# Tuning a nanobody against a Triplophysa pyrin domain-containing protein

The target is a pyrin domain-containing protein from the fish Triplophysa, and the sequence used here may be just one domain of it. Its binding site is mostly helical, with a mix of charged and hydrophobic side chains.

Target sequence: MMSCVEELLENSLNDLLKDEWTRFLWHLKKHNFSASKLENANVLETVDMMIDQCKKDGAVELTLTILRKMNKNHQAELLEEKVKSSTQL

The binder is a 125-residue nanobody (VHH).

Starting sequence: QVQLVESGGGSVQAGGSLRLSCAASGRALRALRMAWFRQAPGKERENVAVISVVLGSTYYAESVKGRFTISRDNAKNTVYLQMNSLKPEDTAVYYCAALLEVSTPYPTEEDYDYWGQGTQVTVSS

Predicted complex (target, then binder):
């Protein structure tokens, strides 16, 4: 079975450097996520929170939105391609 | 600076079908969601259908559910609205819209970044 949306998001976010991860979380706090919960969460827990609040579509879209704001455009393109190929038949 | 161009509007008798097209270019190529809205004379513009560009999920207004289908051709960067079983109350100007950033699970009309000029659909009895 191909990777699920959760795994694709986790893998993409695990590729961020420490300062980039901090900036990602900073953007995420601006989108109505609890700062205290984010401070205590690892990457996978953060992905679970995004999906819980925004559904799978929304979590992917929000991740792409934030990555583009951070000028991580190549990473955003790779994630988009992986998600599209994992859901196409 | 035209980002969205609608076509395919026209006049049709009730029960008929039309297919609207919306070709995206420029910055609209980065849209995460594409949508169709419509505005009948004297009424507020309403969302008709939405498609998520990446996952392909679709959403429809209750008034068109089962009759209209939104789809996207990624190679042509074109979104379609197939309208079947048309009724006089479907008469409206139809607008294509593009949403570049998705920051909320329920975007409203005001969140959409680019709009087409609209195409008239007229359904006669």
């Amino acid at each position: 079975m191909m990777s699920c949306v959760e795994e694709l998001l986790e893998n993409s976010l695990n590729d961020l450097l420490k300062d980039e991860w901090t900036r990602f979380l900073w953007h995420l706090k601006k989108h109505n996520f609890s700062a205290s919960k984010l401070e205590n969460a690892n990457v996978l827990e953060t992905v679970d929170m995004m999906i819980d609040q925004c559904k799978k579509d929304g979590a992917v879209e929000l991740t792409l939105t934030i990555l583009r704001k951070m000028n991580k455009n190549h990473q955003a393109e790779l994630l988009e391609e992986k998600v599209k190929s994992s859901t196409q038949l | 600076q035209v980002q969205l161009v609608e076509s395919g509007g026209g006049s049709v008798q009730a029960g008929g079908s039309l297919r609207l097209s919306c070709a995206a270019s420029g910055r609209a190529l980065r849209a995460l969601r594409m949508a169709w809205f419509r505005q009948a004379p004297g009424k507020e513009r309403e969302n008709v259908a939405v498609i998520s560009v990446v996952l392909g999920s679709t959403y429809y207004a209750e008034s068109v559910k089962g009759r209209f289908t939104i789809s996207r051709d990624n190679a042509k960067n074109t979104v379609y609205l197939q309208m079947n079983s048309l009724k006089p109350e479907d008469t409206a100007v139809y607008y294509c819209a593009a949403l570049l950033e998705v920051s909320t699970p329920y975007p409203t009309e005001e969140d959409y970044d680019y709009w087409g000029q609209g195409t008239q659909v007229t359904v006669s009895s």

Every verdict on binding here comes from computational evaluation of predicted structures, with nothing measured. Residues are numbered sequentially along each chain, not by an antibody scheme. All substitutions are in the nanobody, and each variant is built on and compared with the working design, meaning the best so far.

## 1. p.Leu32Trp, p.Ser52Asn and p.Val54Ser

Leu32 in CDR1 rests against target Glu61 and Leu64. In CDR2, Ser52 hydrogen-bonds to target Glu61, and Val54 touches target Glu80 and Val83.

Together, the substitutions are expected to reduce affinity sharply and are discarded. No reliable bound arrangement emerges. Tryptophan may crowd its spot, and serine gives up hydrophobic contact, but the blame cannot be assigned to any single change.

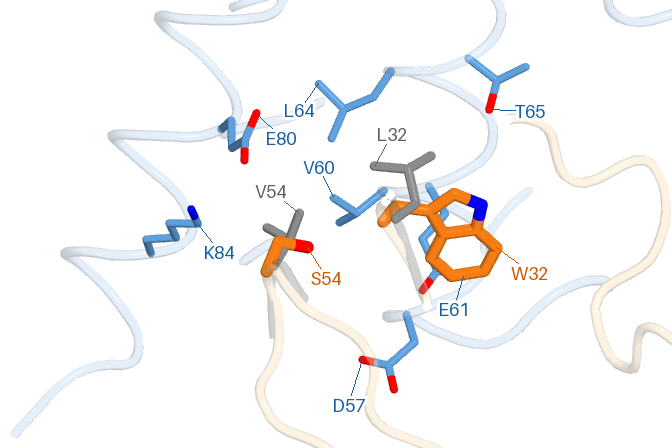
Substitutions p.Val54Ser and p.Leu32Trp are overlaid on the earlier pose near target Glu61, Leu64 and Glu80, with old side chains gray, new ones orange and target residues blue. Only one of the repeated predictions is pictured each time, with dashes for its possible hydrogen bonds; the text follows the consensus of the predictions, so the two can differ.

## 2. p.Val102Gln

Val102 in CDR3 lies against target Glu61, and its backbone hydrogen-bonds to target Thr65.

Expected affinity hardly moves, so valine stays. Glutamine keeps both interactions and reaches target Leu62, while binder Leu55 picks up target Thr87. A backbone bond needs no particular side chain, which may explain the tolerance.

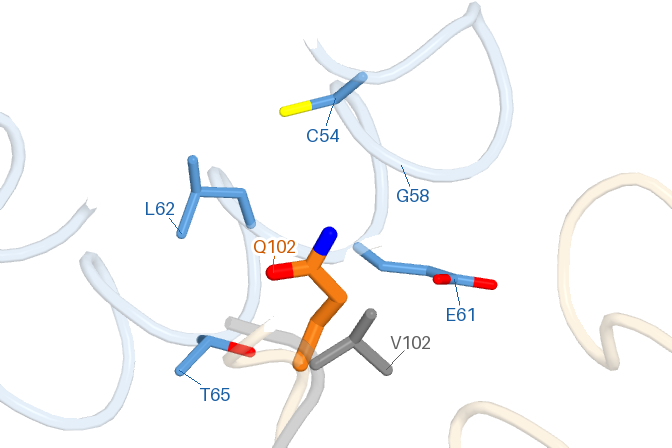
The p.Val102Gln substitution is shown with target Glu61, Leu62 and Thr65.

## 3. p.Leu55Asn

Leu55 in CDR2 spans target Lys56, Asp57 and Val83.

This variant is expected to reduce affinity and is dropped. Asparagine touches and hydrogen-bonds to target Asp57 but loses the other two, and binder Val54 slips off target Glu80. In this setting, the new bond apparently cannot pay for the lost packing.

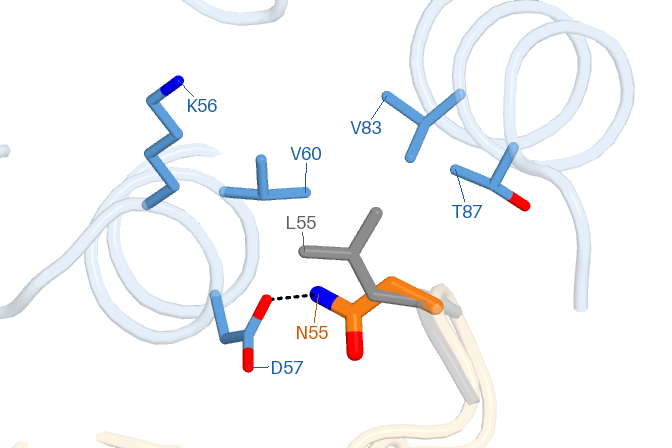
Target Lys56, Asp57 and Val83 appear around p.Leu55Asn.

## 4. p.Val53Met

Val53 in CDR2 only grazes target Lys84.

Methionine is expected to leave affinity about where it is, and is not kept. Its contact is just as faint, suggesting that the extra length finds nothing to grip. Binder Leu55 trades target Lys56 for Val60.

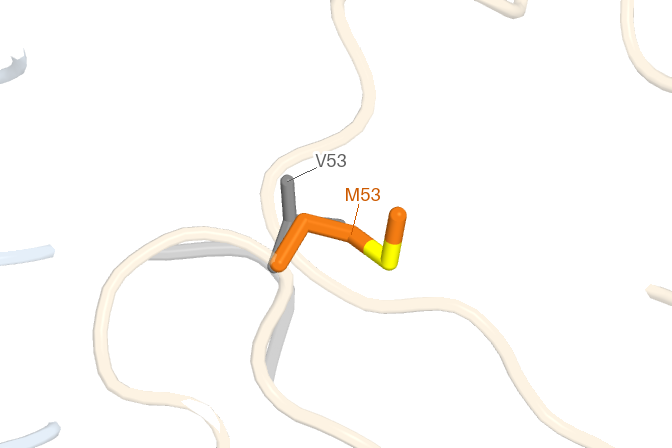
In this view of p.Val53Met, no target residue is near enough to be drawn.

## 5. p.Tyr59Asn

Tyr59 in CDR2 makes a marginal contact with target Asp57.

No real change in affinity is expected, and tyrosine remains. Asparagine has no consistent contact with the target, but there was probably little to lose.

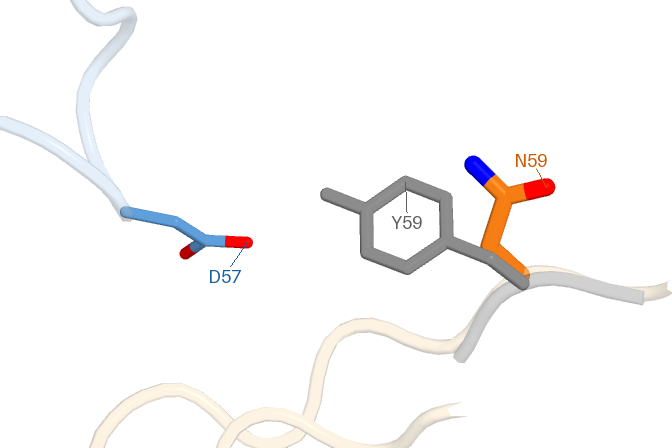
The p.Tyr59Asn substitution is drawn with target Asp57.

## 6. p.Arg33Val

Arg33 in CDR1 leans on target Glu61 and forms a salt bridge with it.

Affinity is expected to hold steady, so the working design stands. Valine loses the bridge and only brushes that glutamate. Meanwhile, binder Ser52 gains contact with target Asp57, and binder Leu55 with target Val5 and Thr87. These may compensate, or the bridge may be worth little, as is common for solvent-exposed charge pairs.

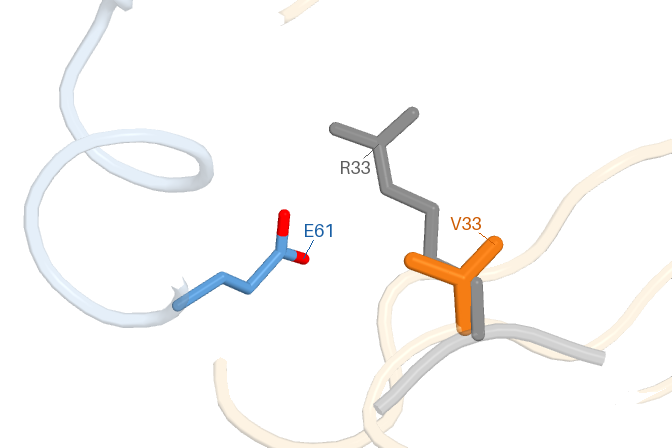
Target Glu61 is shown beside p.Arg33Val.

## 7. p.Val53Thr, p.Val54Ile and p.Glu101Ala

Val53 skims target Lys84, and Val54 meets target Glu80 and Val83. Glu101 in CDR3 touches target Thr65 and forms a salt bridge with target Lys69.

The combination is expected to be neutral for affinity and is not adopted. Thr53 stays peripheral, Ile54 adds target Leu64, and Ala101 loses the bridge and most of the contact with target Thr65. A gain and a loss could be cancelling, or each could be negligible.

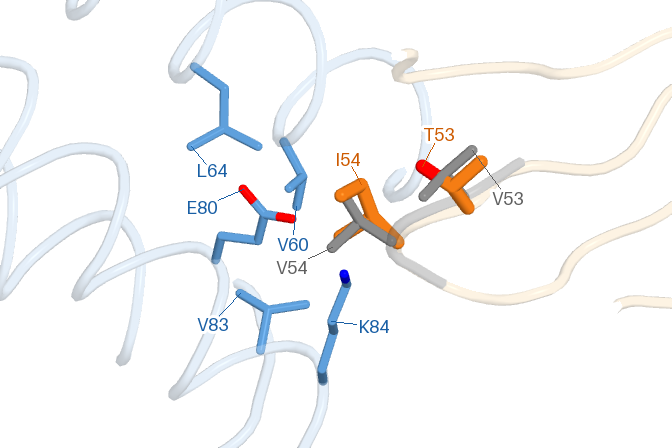
Substitutions p.Val54Ile and p.Val53Thr are shown with target Leu64, Glu80, Val83 and Lys84.

## 8. p.Tyr59Leu

Tyr59 is still only just in reach of target Asp57.

With leucine, expected affinity is essentially unchanged, and tyrosine is again retained. Like asparagine, leucine finds no lasting contact, so this position seems to contribute little at this stage.

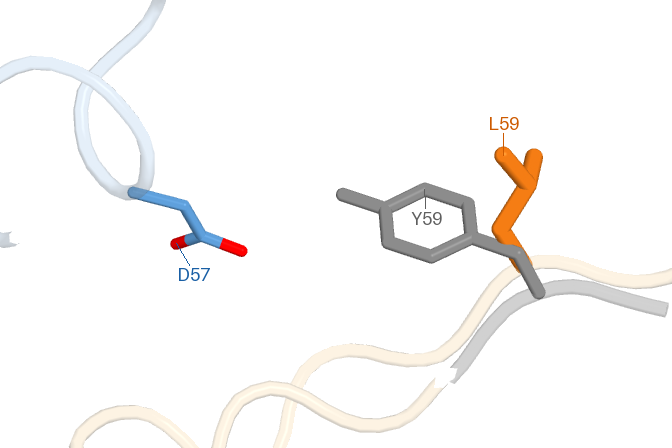
The p.Tyr59Leu substitution appears with target Asp57.

## 9. p.Leu32Arg

Leu32 sits against target Glu61 and Leu64.

Arginine is expected to reduce affinity severely and is rejected. The complex can no longer be modelled with confidence. Although a nearby glutamate might look inviting, the spot probably suits a compact hydrophobic group better than a long, charged one, and target Arg68 could add repulsion.

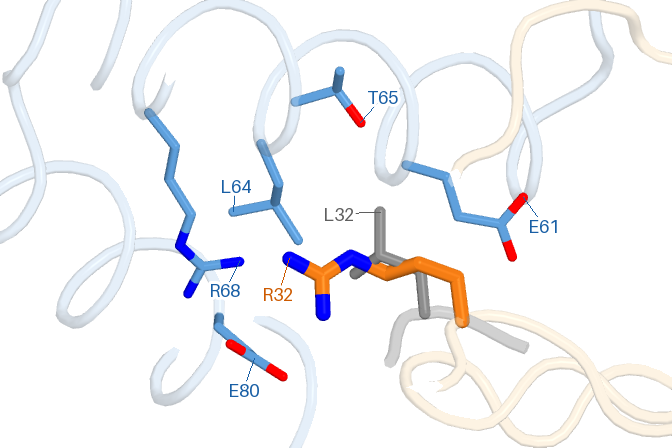
Target Glu61, Leu64 and Arg68 are drawn around p.Leu32Arg.

## 10. p.Val54Ile, p.Leu55Arg and p.Ser103Gly

Val54 contacts target Glu80 and Val83, and Leu55 covers target Lys56, Asp57 and Val83. Ser103 in CDR3 lightly touches target His31 and Leu62.

This set is expected to enhance affinity and becomes the working design. Ile54 adds target Leu64 and Lys84, while Arg55 keeps leucine's contacts and forms a salt bridge with target Asp57. Gly103 remains marginal, and binder Arg30 settles against target Arg68. Fuller packing and the new charge pair are plausible causes, but neither is tested alone here.

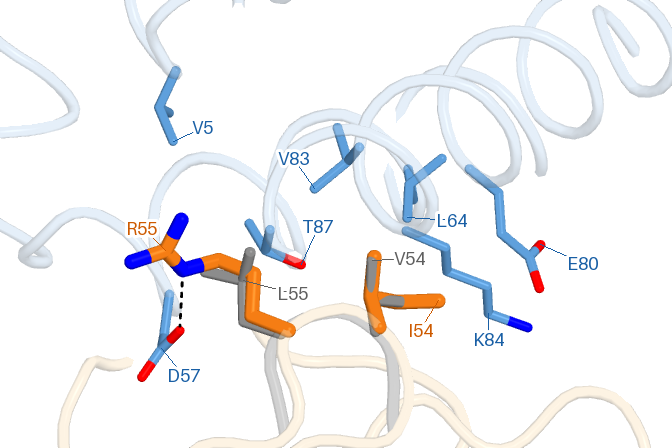
Substitutions p.Leu55Arg and p.Val54Ile are shown with target Asp57, Leu64, Val83 and Lys84.

## 11. p.Ser52Thr

Ser52 starts out as a hydrogen-bond partner of target Glu61.

Threonine is expected to enhance affinity, and it is carried forward. It nestles against target Asp57 in place of that bond. Binder Arg55 now reaches target Val5, while binder Arg30 loses its packing against target Arg68. The added methyl group may help seat CDR2 more snugly.

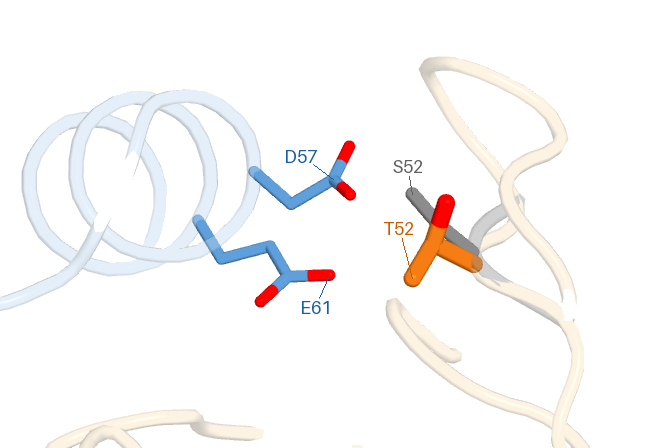
Target Asp57 and Glu61 appear with p.Ser52Thr.

## 12. p.Arg55Val

Arg55 touches target Val5, Lys56, Asp57 and Val83, with a salt bridge to Asp57.

Here the substitution is expected to reduce affinity, so arginine stays. Valine touches only target Asp57 and offers it no polar partner, a likely part of the cost. Binder Tyr59 also loses a hydrogen bond it has by now formed with that aspartate, and framework Arg72 of the binder sits near the like-charged target Lys84.

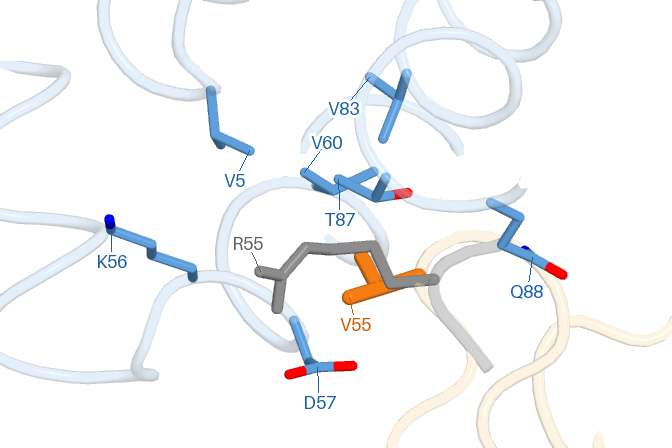
The p.Arg55Val substitution is shown with target Val5, Lys56, Asp57 and Val83.

## 13. p.Ile54Lys

Ile54 is now surrounded by target Val60, Leu64, Glu80, Val83 and Lys84.

Lysine is expected to reduce affinity drastically and is discarded. The prediction yields no trustworthy complex. Pushing a charge among valines and a leucine, next to another lysine, probably costs more than pairing with target Glu80 could return.

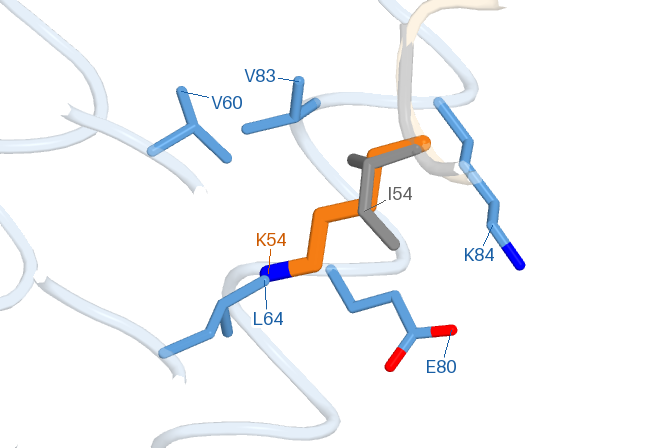
Overlaid on the earlier pose, p.Ile54Lys is shown with target Val60, Leu64, Glu80, Val83 and Lys84.

## 14. p.Ser57Thr

Binder Ser57 in CDR2 hydrogen-bonds to target Asp57.

Expected affinity is much the same, and serine is kept. Threonine preserves the bond, presumably through its own hydroxyl. Binder Tyr59 loses its bond to the aspartate at no evident cost.

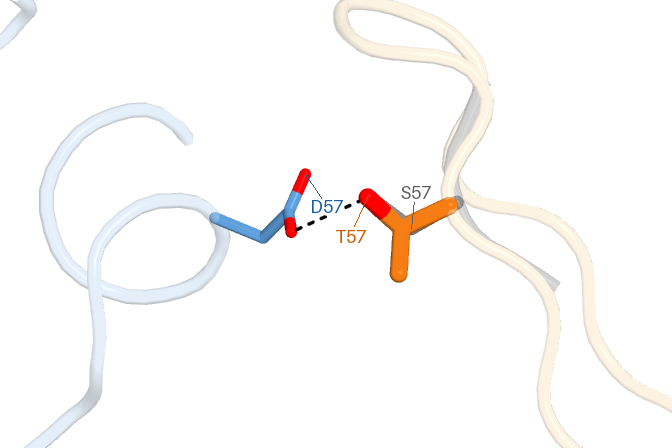
Target Asp57 is drawn beside p.Ser57Thr.

## 15. p.Arg55Thr

Arg55 again begins with its salt bridge to target Asp57 and its reach across target Val5, Lys56 and Val83.

Threonine is expected to make little difference to affinity, so the working design is unchanged. It contacts only target Asp57 but, unlike the similarly sized valine, hydrogen-bonds to it. Binder Arg30 regains packing against target Arg68, and binder Thr52 loses target Asp57.

A polar partner for the aspartate may be enough here. Yet asparagine made such a bond and fell short in the earlier design, so shape or context probably matters too.

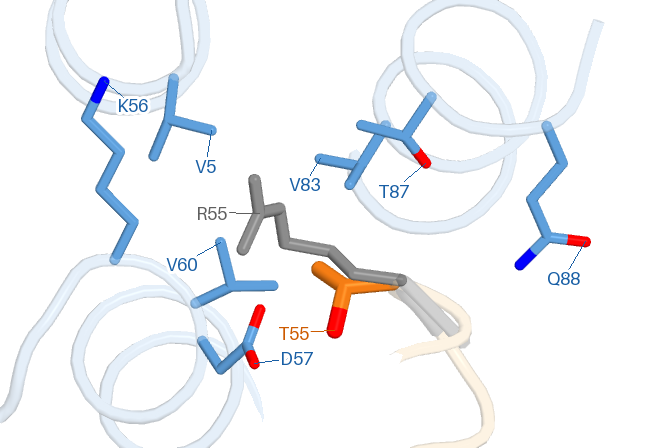
The p.Arg55Thr substitution appears with target Val5, Lys56, Asp57 and Val83.

## 16. p.Leu32Pro

Leu32 still bears on target Glu61 and Leu64.

This change is expected to reduce affinity greatly and is dropped. Proline keeps target Glu61 but loses Leu64. Two backbone hydrogen bonds from CDR3 also disappear: binder Val102 to target Thr65, and binder Gly103 to target His31. The short, rigid ring may both underfill the spot and distort CDR1, unsettling the neighboring loop.

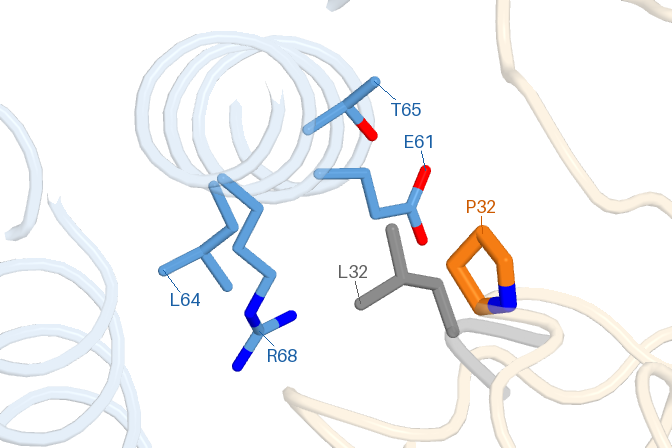
Target Glu61, Leu64 and Thr65 are shown around p.Leu32Pro.

## 17. p.Gly103Tyr

Gly103 has no side chain, and its backbone hydrogen-bonds to target His31.

The substitution is expected to enhance affinity and joins the working design. In place of that bond, tyrosine lies against target His31, Leu62 and Thr65. Its broad ring probably covers surface that glycine leaves bare, outweighing binder Arg55's lost contact with target Lys56.

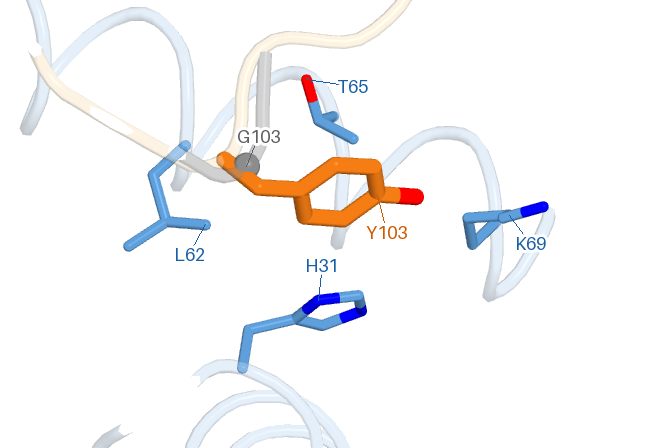
The p.Gly103Tyr substitution is drawn with target His31, Leu62, Thr65 and Lys69.

## 18. p.Ser57Ala

Binder Ser57 retains its hydrogen bond to target Asp57.

Alanine is expected to reduce affinity, so serine remains. The methyl group scarcely reaches the aspartate, and binder Tyr59 loses its bond too. Since threonine also lost the Tyr59 bond without penalty, the missing hydroxyl at position 57 is the likelier cause.

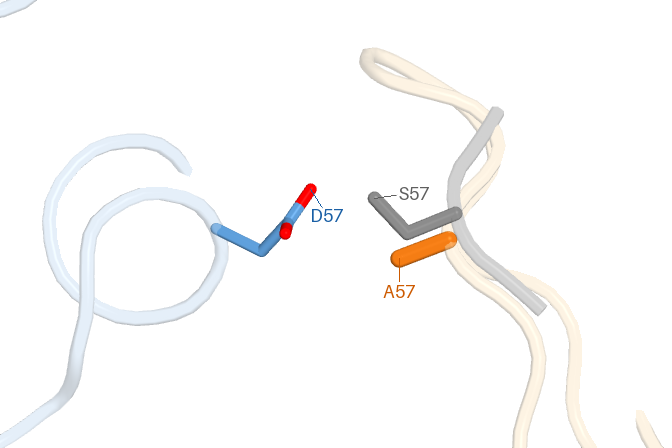
Target Asp57 appears with p.Ser57Ala.

## The final design and what the target wants

The best design is variant 17, which differs from the start by p.Ser52Thr, p.Val54Ile, p.Leu55Arg and p.Ser103Tyr. Its interface is confidently modelled, and its expected affinity is far higher than the starting nanobody's.

Final sequence: QVQLVESGGGSVQAGGSLRLSCAASGRALRALRMAWFRQAPGKERENVAVITVIRGSTYYAESVKGRFTISRDNAKNTVYLQMNSLKPEDTAVYYCAALLEVYTPYPTEEDYDYWGQGTQVTVSS

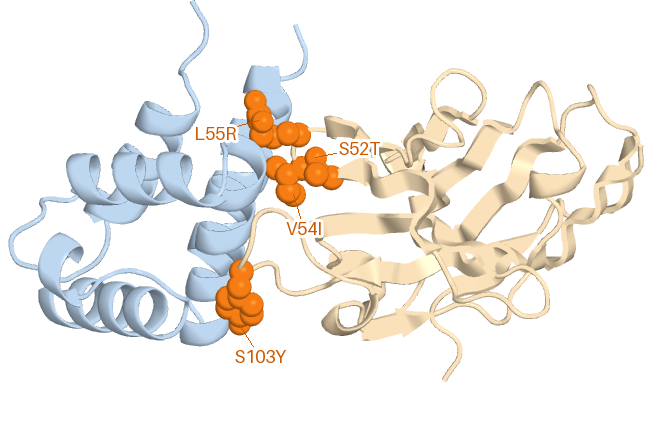
The whole final complex has the target in pale blue and the binder in pale orange, with side chains that differ from the start as orange spheres.

The predictions favor two hydrophobic anchors on the binder: leucine at 32 against target Leu64, and a branched residue such as isoleucine at 54 among target Val60, Leu64 and Val83. Tyrosine at 103 adds useful coverage of target His31, Leu62 and Thr65.

Around target Asp57, they favor threonine at binder position 52, serine or threonine at 57, and arginine or threonine at 55. Binder positions 53, 59 and 102 tolerate the replacements tried, and the salt bridge from Arg33 looks dispensable, though all were tested only in the starting design.

The changes to avoid, on these predictions, are a positive charge at either anchor, proline at 32, valine or asparagine at 55, and loss of the hydroxyl at 57.